Target, small ribosomal subunit protein bS6 from Eubacteriales: MNKYELVYVLSTTQGDEAVAAASEKVQALVASKGTVTNVEEWGRRKLAYEIRDEKEGFYVVVNFEAAADAPYEIDRILKINEDVLRYLLIRKDN

Starting nanobody: QVQLQESGGGSVQPGGSLTLSCAASGYIFSTANMGWFRQAPGKENEGVAAISWDGGSTTYADSVKGRFTISRDNAKDTVYLRMNSLKPEDTAIYYCASEGFDPEEPFGWGYWGQGTQVTVSS

The two are predicted to dock like this:
């Protein structure tokens, strides 16, 4: 089991309820592949770069523990999630 | 740990070409925007080129537009800088950089390689 961190940025264009639902869906995905150890919502922030003509996103950080193949499955699924503007998935523990 | 390792530097005559490579490990490379930076003797570090995580967007410093091309191969976890028409002014240590996580500046340039020397002299 390895320690990982996922930072993801959600589209805010459909309002707060949609953001919460999208965040819950991402967290459920992570929980299906490993054990969530911490979740931090950083909230709405300006994007350093425009993404799909959006200037704002909702930032969430999830720390989790999982087997080495889980990050690749999470990456594959997140790449096609329309509510996720950006994400970064890092191994925290070597 | 995130590691970035540059290669491909060397000495070349003005007008020559070099291609730099940067191999990445320790994270899912295809999620991160990548950049190349350089530092000439006695000068500040400057951005040279950047490429989006999916390869769909690139940006360049004005001093290198039309001469340098950034590209990436997400299957090989590698970013490249093709440098053509090199000038003595391009002499510098070139650094590969990746987006990283920082609570104060999320998705800033958080990971850096050790650098590779490029020397352009007659």
């Amino acid at each position: 089991m390895n320690k990982y961190e996922l930072v993801y940025v959600l589209s805010t264009t459909q309002g707060d309820e949609a953001v919460a639902a999208a965040s819950e869906k991402v967290q459920a995905l992570v929980a299906s592949k490993g054990t969530v150890t911490n979740v931090e919502e950083w909230g709405r922030r300006k994007l350093a770069y425009e993404i799909r003509d959006e200037k704002e996103g909702f930032y969430v950080v999830v720390n989790f523990e999982a087997a080495a193949d889980a990050p690749y499955e999470i990456d594959r699924i997140l790449k096609i999630n329309e509510d996720v503007l950006r994400y970064l998935l890092i191994r925290k523990d070597n | 740990q995130v590691q970035l390792q540059e290669s491909g530097g060397g000495s070349v005559q003005p007008g020559g070409s070099l291609t730099l490579s940067c191999a990445a490990s320790g994270y899912i490379f295809s999620t991160a925007n990548m950049g190349w930076f350089r530092q000439a003797p006695g000068k500040e570090n400057e951005g040279v080129a950047a490429i989006s995580w999916d390869g769909g967007s690139t940006t360049y410093a004005d001093s290198v537009k039309g001469r340098f091309t950034i590209s990436r191969d997400n299957a090989k976890d590698t970013v490249y800088l093709r440098m053509n028409s090199l000038k003595p002014e391009d002499t510098a240590i070139y650094y590969c950089a990746s987006e990283g996580f920082d609570p104060e500046e999320p998705f800033g340039w958080g990971y850096w390689g050790q650098g590779t020397q490029v020397t352009v002299s007659s």

The site spans the target's β-sheet (including Tyr59 and the Leu85–Arg91 strand), the helical Pro71–Lys79 stretch and nearby loops. Numbering is sequential along each chain, not by an antibody scheme.

All structures and outcomes are computed, with no assay behind them. Edits are to the nanobody, and each design is built on and compared with the best so far, the reference.

## Design 1

The edit is glutamate 99 to aspartate in CDR3. The starting nanobody has no reliable pose, so the glutamate's contacts are unknown. Shortening it probably makes no difference to binding. The pose stays uncertain, and the edit is dropped.

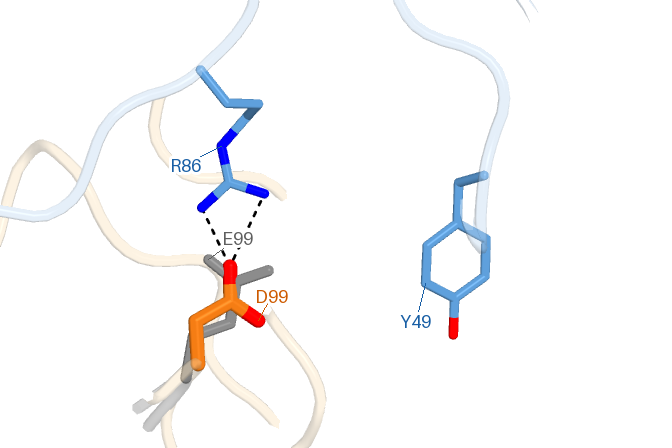
Glutamate 99 to aspartate near target Tyr49 and Arg86, with the old side chain gray, the new orange and the target blue. Throughout, dashed lines are the polar contacts of just the one model drawn; the text goes by what most predictions agree on, which may be fewer bonds.

## Design 2

CDR1 isoleucine 28, also without known contacts, changes to leucine. The variant is a predicted equal of the reference. Leucine rests against target Pro71, Tyr72, Asp75 and Leu89, with a backbone hydrogen bond to Leu89. These contacts bring no advantage, so isoleucine stays.

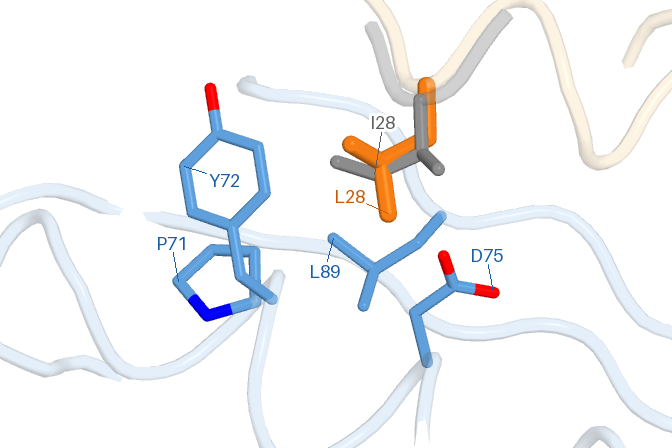
Isoleucine 28 to leucine, with target Pro71, Tyr72, Asp75 and Leu89.

## Design 3

The edit is tyrosine 27 to methionine in CDR1, again with no dependable pose beforehand. The computed effect on binding is an improvement. Methionine lies against target Ile90, where a flexible hydrophobic chain may fit more easily than a ring. This becomes the reference.

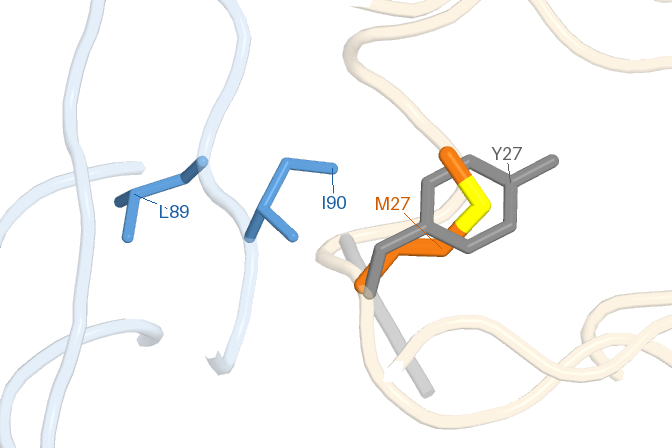
Tyrosine 27 to methionine, with target Leu89 and Ile90.

## Design 4

CDR1 serine 30 changes to tyrosine and CDR3 tyrosine 111 to valine. The serine hydrogen-bonds to target Asp75 and, through its backbone, Lys79; Tyr111 touches target Ile90. From what the model says, the pair likely diminishes binding. The pose becomes uncertain. Crowding at 30 or lost packing at 111 could be responsible, and neither edit is kept.

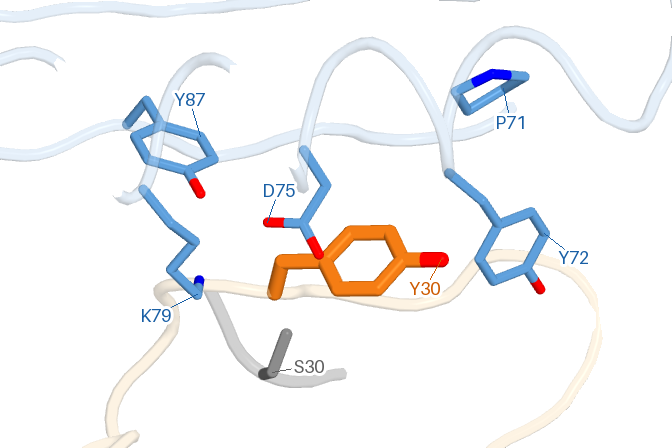
Serine 30 to tyrosine, laid onto the earlier pose, with target Pro71, Tyr72, Asp75, Lys79 and Tyr87.

## Design 5

CDR3 tryptophan 109, which has no consistent target contact, changes to phenylalanine. In silico, affinity is on par with the reference. The smaller ring also lacks a steady partner, which may explain the tolerance. Tryptophan stays.

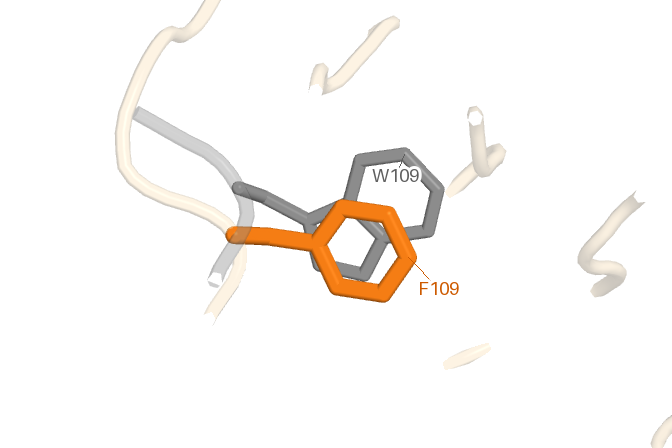
Tryptophan 109 to phenylalanine, with no target residue close enough to draw.

## Design 6

The edit is glutamate 99 to tyrosine. On the target, the glutamate now salt-bridges Arg86, hydrogen-bonds to Tyr49 and touches Leu88. The prediction is that binding is sharply down. No reliable pose remains, plausibly because a bulky neutral ring cannot replace the charge pairing. Glutamate stays.

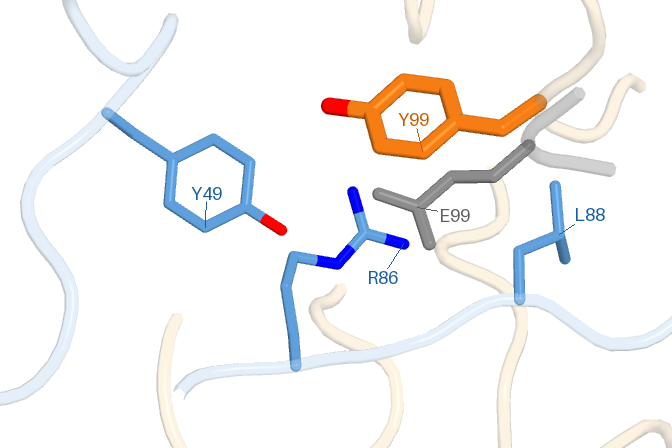
Glutamate 99 to tyrosine, with target Tyr49, Arg86 and Leu88.

## Design 7

CDR3 aspartate 102, which grazes target Trp42, changes to glutamate. This probably leaves predicted binding unchanged. The longer acid finds no lasting contact, suggesting little depends on its reach. The reference stands.

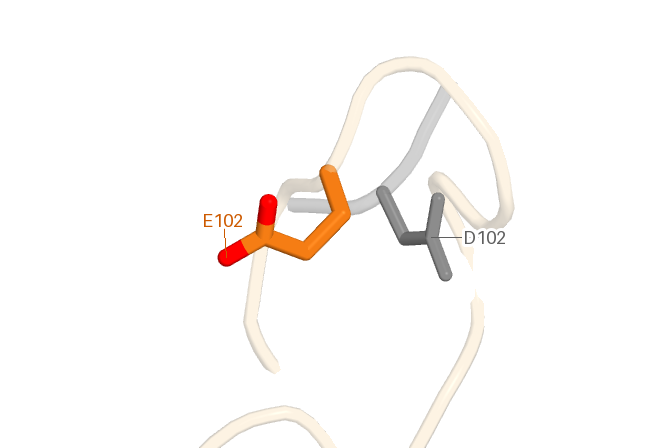
Aspartate 102 to glutamate, with no target residue close enough to draw.

## Design 8

The edit is proline 106 to leucine in CDR3, where proline touches target Tyr59. Set against the reference, the variant is a stronger predicted binder. Leucine reaches both Tyr59 and Arg45 on the target. The added packing may outweigh two losses: nanobody Glu99 leaves target Leu88, and nanobody Pro103 loses its backbone hydrogen bond to Arg45. Leucine is carried forward.

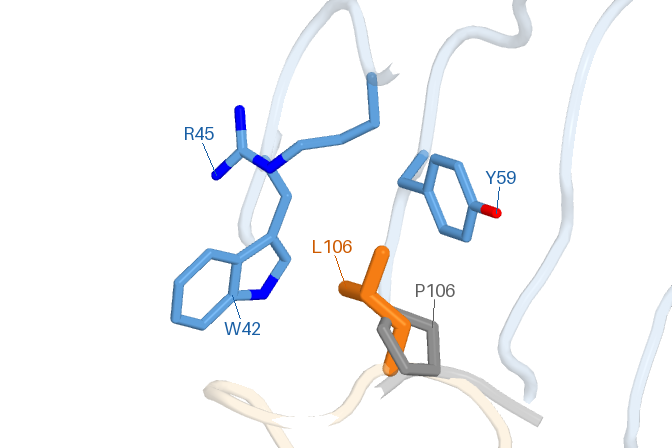
Proline 106 to leucine, with target Trp42, Arg45 and Tyr59.

## Design 9

Methionine 27, lying against target Ile90, changes back to tyrosine. The modelled effect is a reduction in binding. Tyrosine also touches Ile90, but nanobody Val2 no longer does, and nanobody Thr31 loses its hydrogen bond to the target's Leu89 backbone. The ring may unsettle its neighbours, so methionine stays.

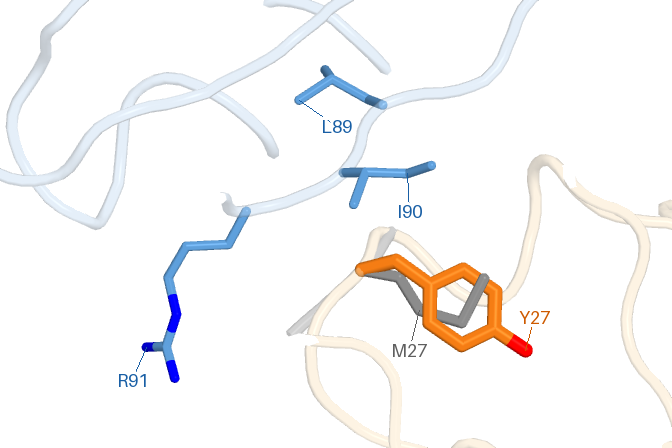
Methionine 27 to tyrosine, with target Leu89, Ile90 and Arg91.

## Design 10

The edit is phenylalanine 101 to methionine in CDR3. The ring covers target Val7, Tyr59 and Val61. According to the model, this likely weakens binding. Methionine misses Val61, nanobody Phe107 trades target Val9 and Leu88 for Leu47, and nanobody Ser30 loses a hydrogen bond to target Lys79. A broad ring seems to fill this hydrophobic patch better, and it is retained.

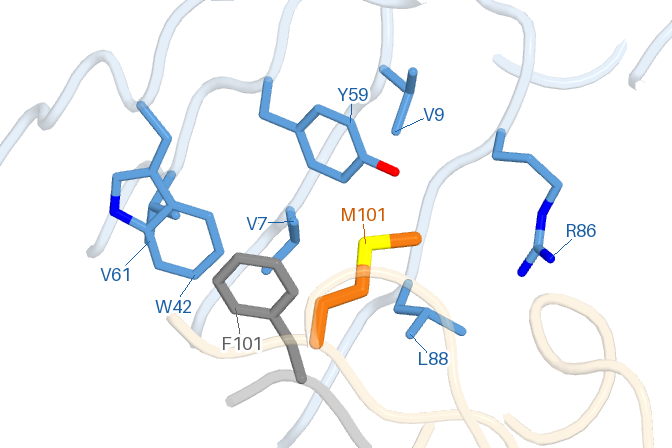
Phenylalanine 101 to methionine, with target Val7, Val9, Tyr59, Val61 and Leu88 among the residues drawn.

## Design 11

Serine 30, hydrogen-bonded to target Asp75 and Lys79, changes to asparagine. Computed affinity declines relative to the reference. Asparagine only brushes those residues, perhaps because its amide is poorly placed to bond with them. The edit is dropped.

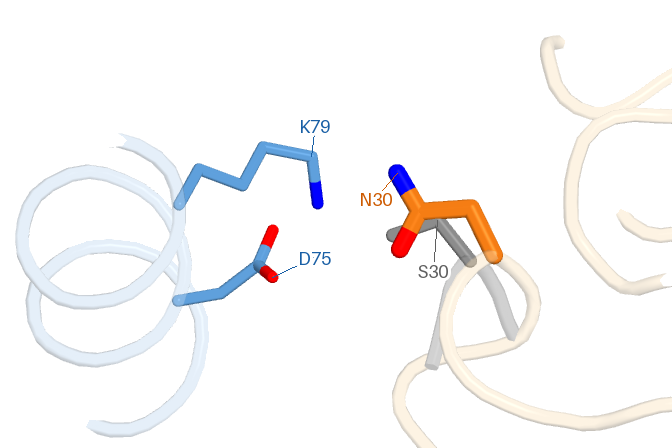
Serine 30 to asparagine, with target Asp75 and Lys79.

## Design 12

The edit is isoleucine 28 to methionine. Isoleucine nestles against target Pro71, Tyr72, Asp75 and Leu89, pairing backbones with Leu89. The model's call is that binding is down. Methionine keeps all these contacts, so they do not explain the result. A branched chain, as in isoleucine or leucine, may fit more snugly. Isoleucine stays.

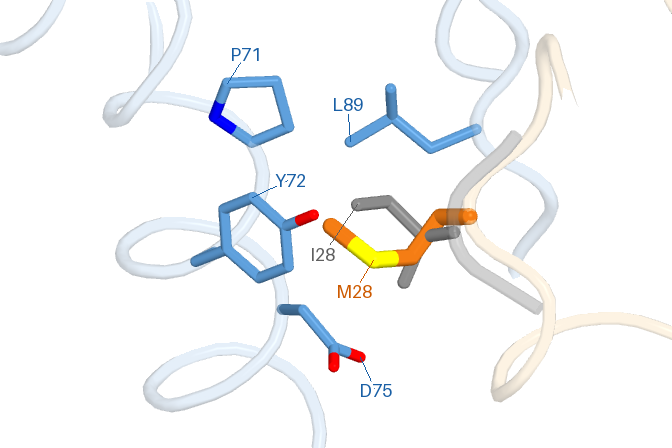
Isoleucine 28 to methionine, with target Pro71, Tyr72, Asp75 and Leu89.

## Design 13

Serine 30, with its hydrogen bonds to target Asp75 and Lys79, changes to histidine. This probably improves predicted binding, by a large margin. Histidine keeps a hydrogen bond to Asp75 and packs against both residues. Nanobody Thr31 shifts its hydrogen bond from the target's Leu89 backbone to Tyr87's and leaves Leu88, while nanobody Met27 leaves target Ile90. The compact ring may succeed by combining bonding with packing. This is the new reference.

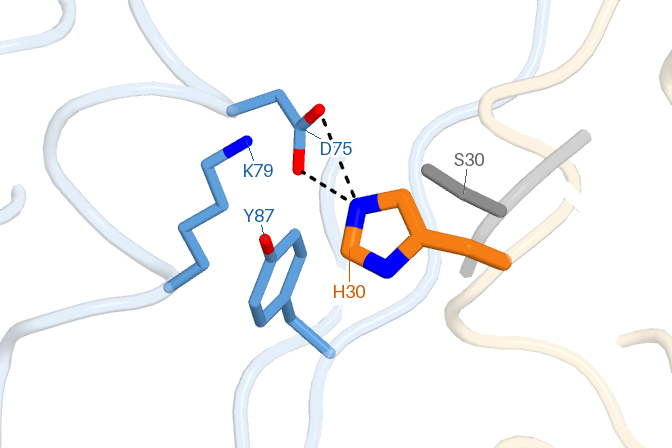
Serine 30 to histidine, with target Asp75, Lys79 and Tyr87.

## Design 14

CDR1 asparagine 33 changes to serine and aspartate 102 to asparagine. Asn33 skims target Tyr49 and Arg86, while Asp102 has no stable contact. The variant is expected to bind more strongly than the reference. Ser33 only skims Arg86 and Asn102 has no steady partner, but nanobody Trp53 gains target Ile51 and Met27 regains target Ile90. The benefit may be indirect and cannot be assigned to either edit. Both are kept.

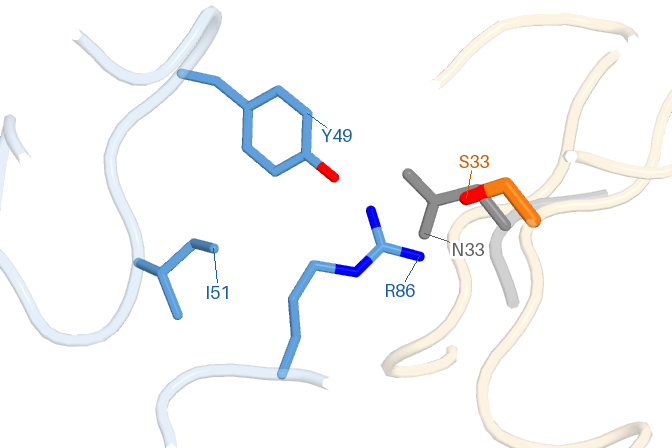
Asparagine 33 to serine, with target Tyr49, Ile51 and Arg86.

## Design 15

The edits are CDR2 aspartate 54 to asparagine and CDR3 glutamate 105 to arginine. Neither acid touches the target consistently. The predicted effect on binding is an improvement. Nor does either new residue hold a contact, and nanobody Met27 leaves target Ile90, so contacts offer no explanation. The more positive charge might contribute. Both edits enter the reference.

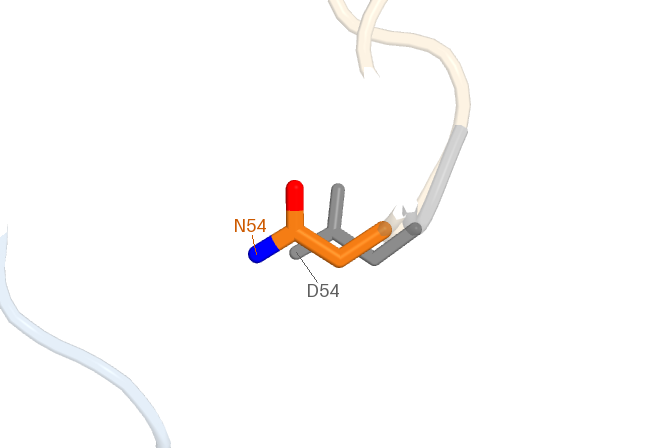
Aspartate 54 to asparagine, with no target residue close enough to draw.

## Design 16

Histidine 30, packed against and hydrogen-bonded to target Asp75, changes to tyrosine. The model indicates that this likely diminishes binding greatly. The pose shifts: tyrosine meets target Pro71, Leu89 and Arg91, pairing backbones with Leu89. Nanobody Ile28 replaces Gly26 as Arg91's backbone partner, and Met27 touches target Ile90 and Lys92. Nanobody Gln1 and Val2 lose target Asp93 and Ile90, respectively. The larger ring may not fit histidine's place, pushing CDR1 out of register. Histidine stays.

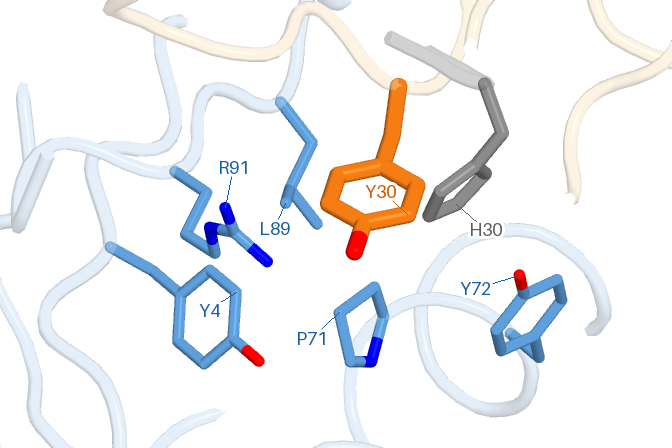
Histidine 30 to tyrosine, the old binder laid onto the new pose, with target Tyr4, Pro71, Tyr72, Leu89 and Arg91.

## Design 17

Histidine 30 changes to arginine and threonine 31 to tryptophan. Histidine holds target Asp75; threonine packs against target Tyr87 and hydrogen-bonds to Tyr87's backbone and, through its own backbone, Arg86. In silico, affinity falls far below the reference. The pose becomes uncertain. Either larger side chain could crowd this spot, and neither is kept.

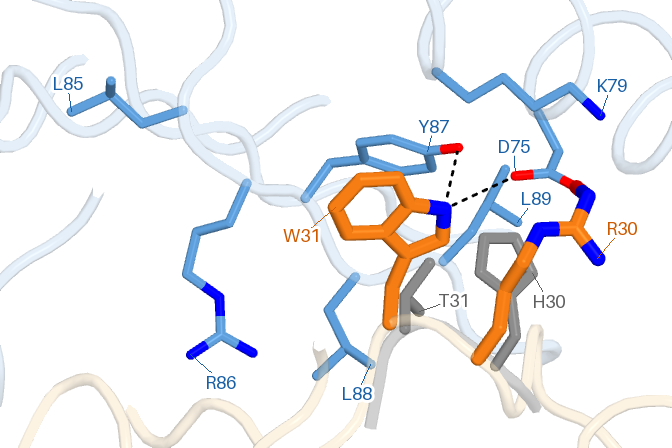
Histidine 30 to arginine and threonine 31 to tryptophan, with target Asp75, Lys79 and Leu85–Leu89.

## What the target favors

Design 15 is the overall best, with a confidently modelled interface and far stronger predicted binding than the start: QVQLQESGGGSVQPGGSLTLSCAASGMIFHTASMGWFRQAPGKENEGVAAISWNGGSTTYADSVKGRFTISRDNAKDTVYLRMNSLKPEDTAIYYCASEGFNPERLFGWGYWGQGTQVTVSS

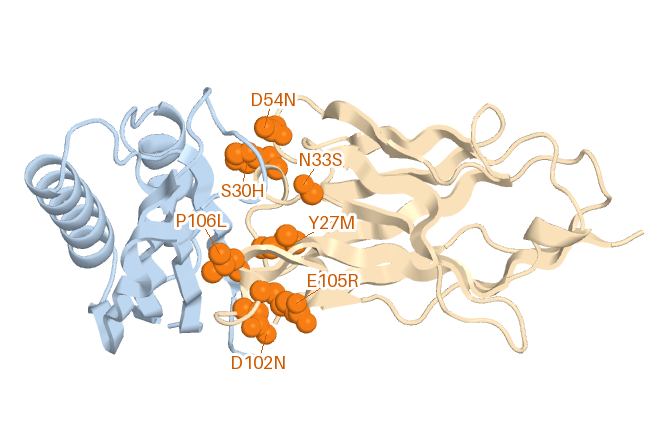
The final complex, target pale blue and nanobody pale orange, with side chains that differ from the start as orange spheres.

The predictions favor backbone pairing along the target's strand and following loop: nanobody Ile28 with Leu89, Gly26 with Arg91, and Gln1 with Asp93. Nearby, they favor a branched hydrophobic residue at nanobody position 28, methionine over tyrosine at 27, and histidine at 30 facing target Asp75.

In CDR3, they favor an acid at 99 for target Arg86, phenylalanine at 101 over target Val7, Tyr59 and Val61, and leucine at 106 against target Arg45 and Tyr59. Nanobody Val2, Thr31, Trp53, Pro103, Phe107 and Tyr111 complete the interface, though none is edited alone. Nanobody Ser33, Asn54, Asn102 and Arg105 are supported only in pairs.

The predictions argue against methionine at nanobody positions 28 or 101, asparagine at 30, and especially tyrosine at 30 or 99, or Arg30 combined with Trp31.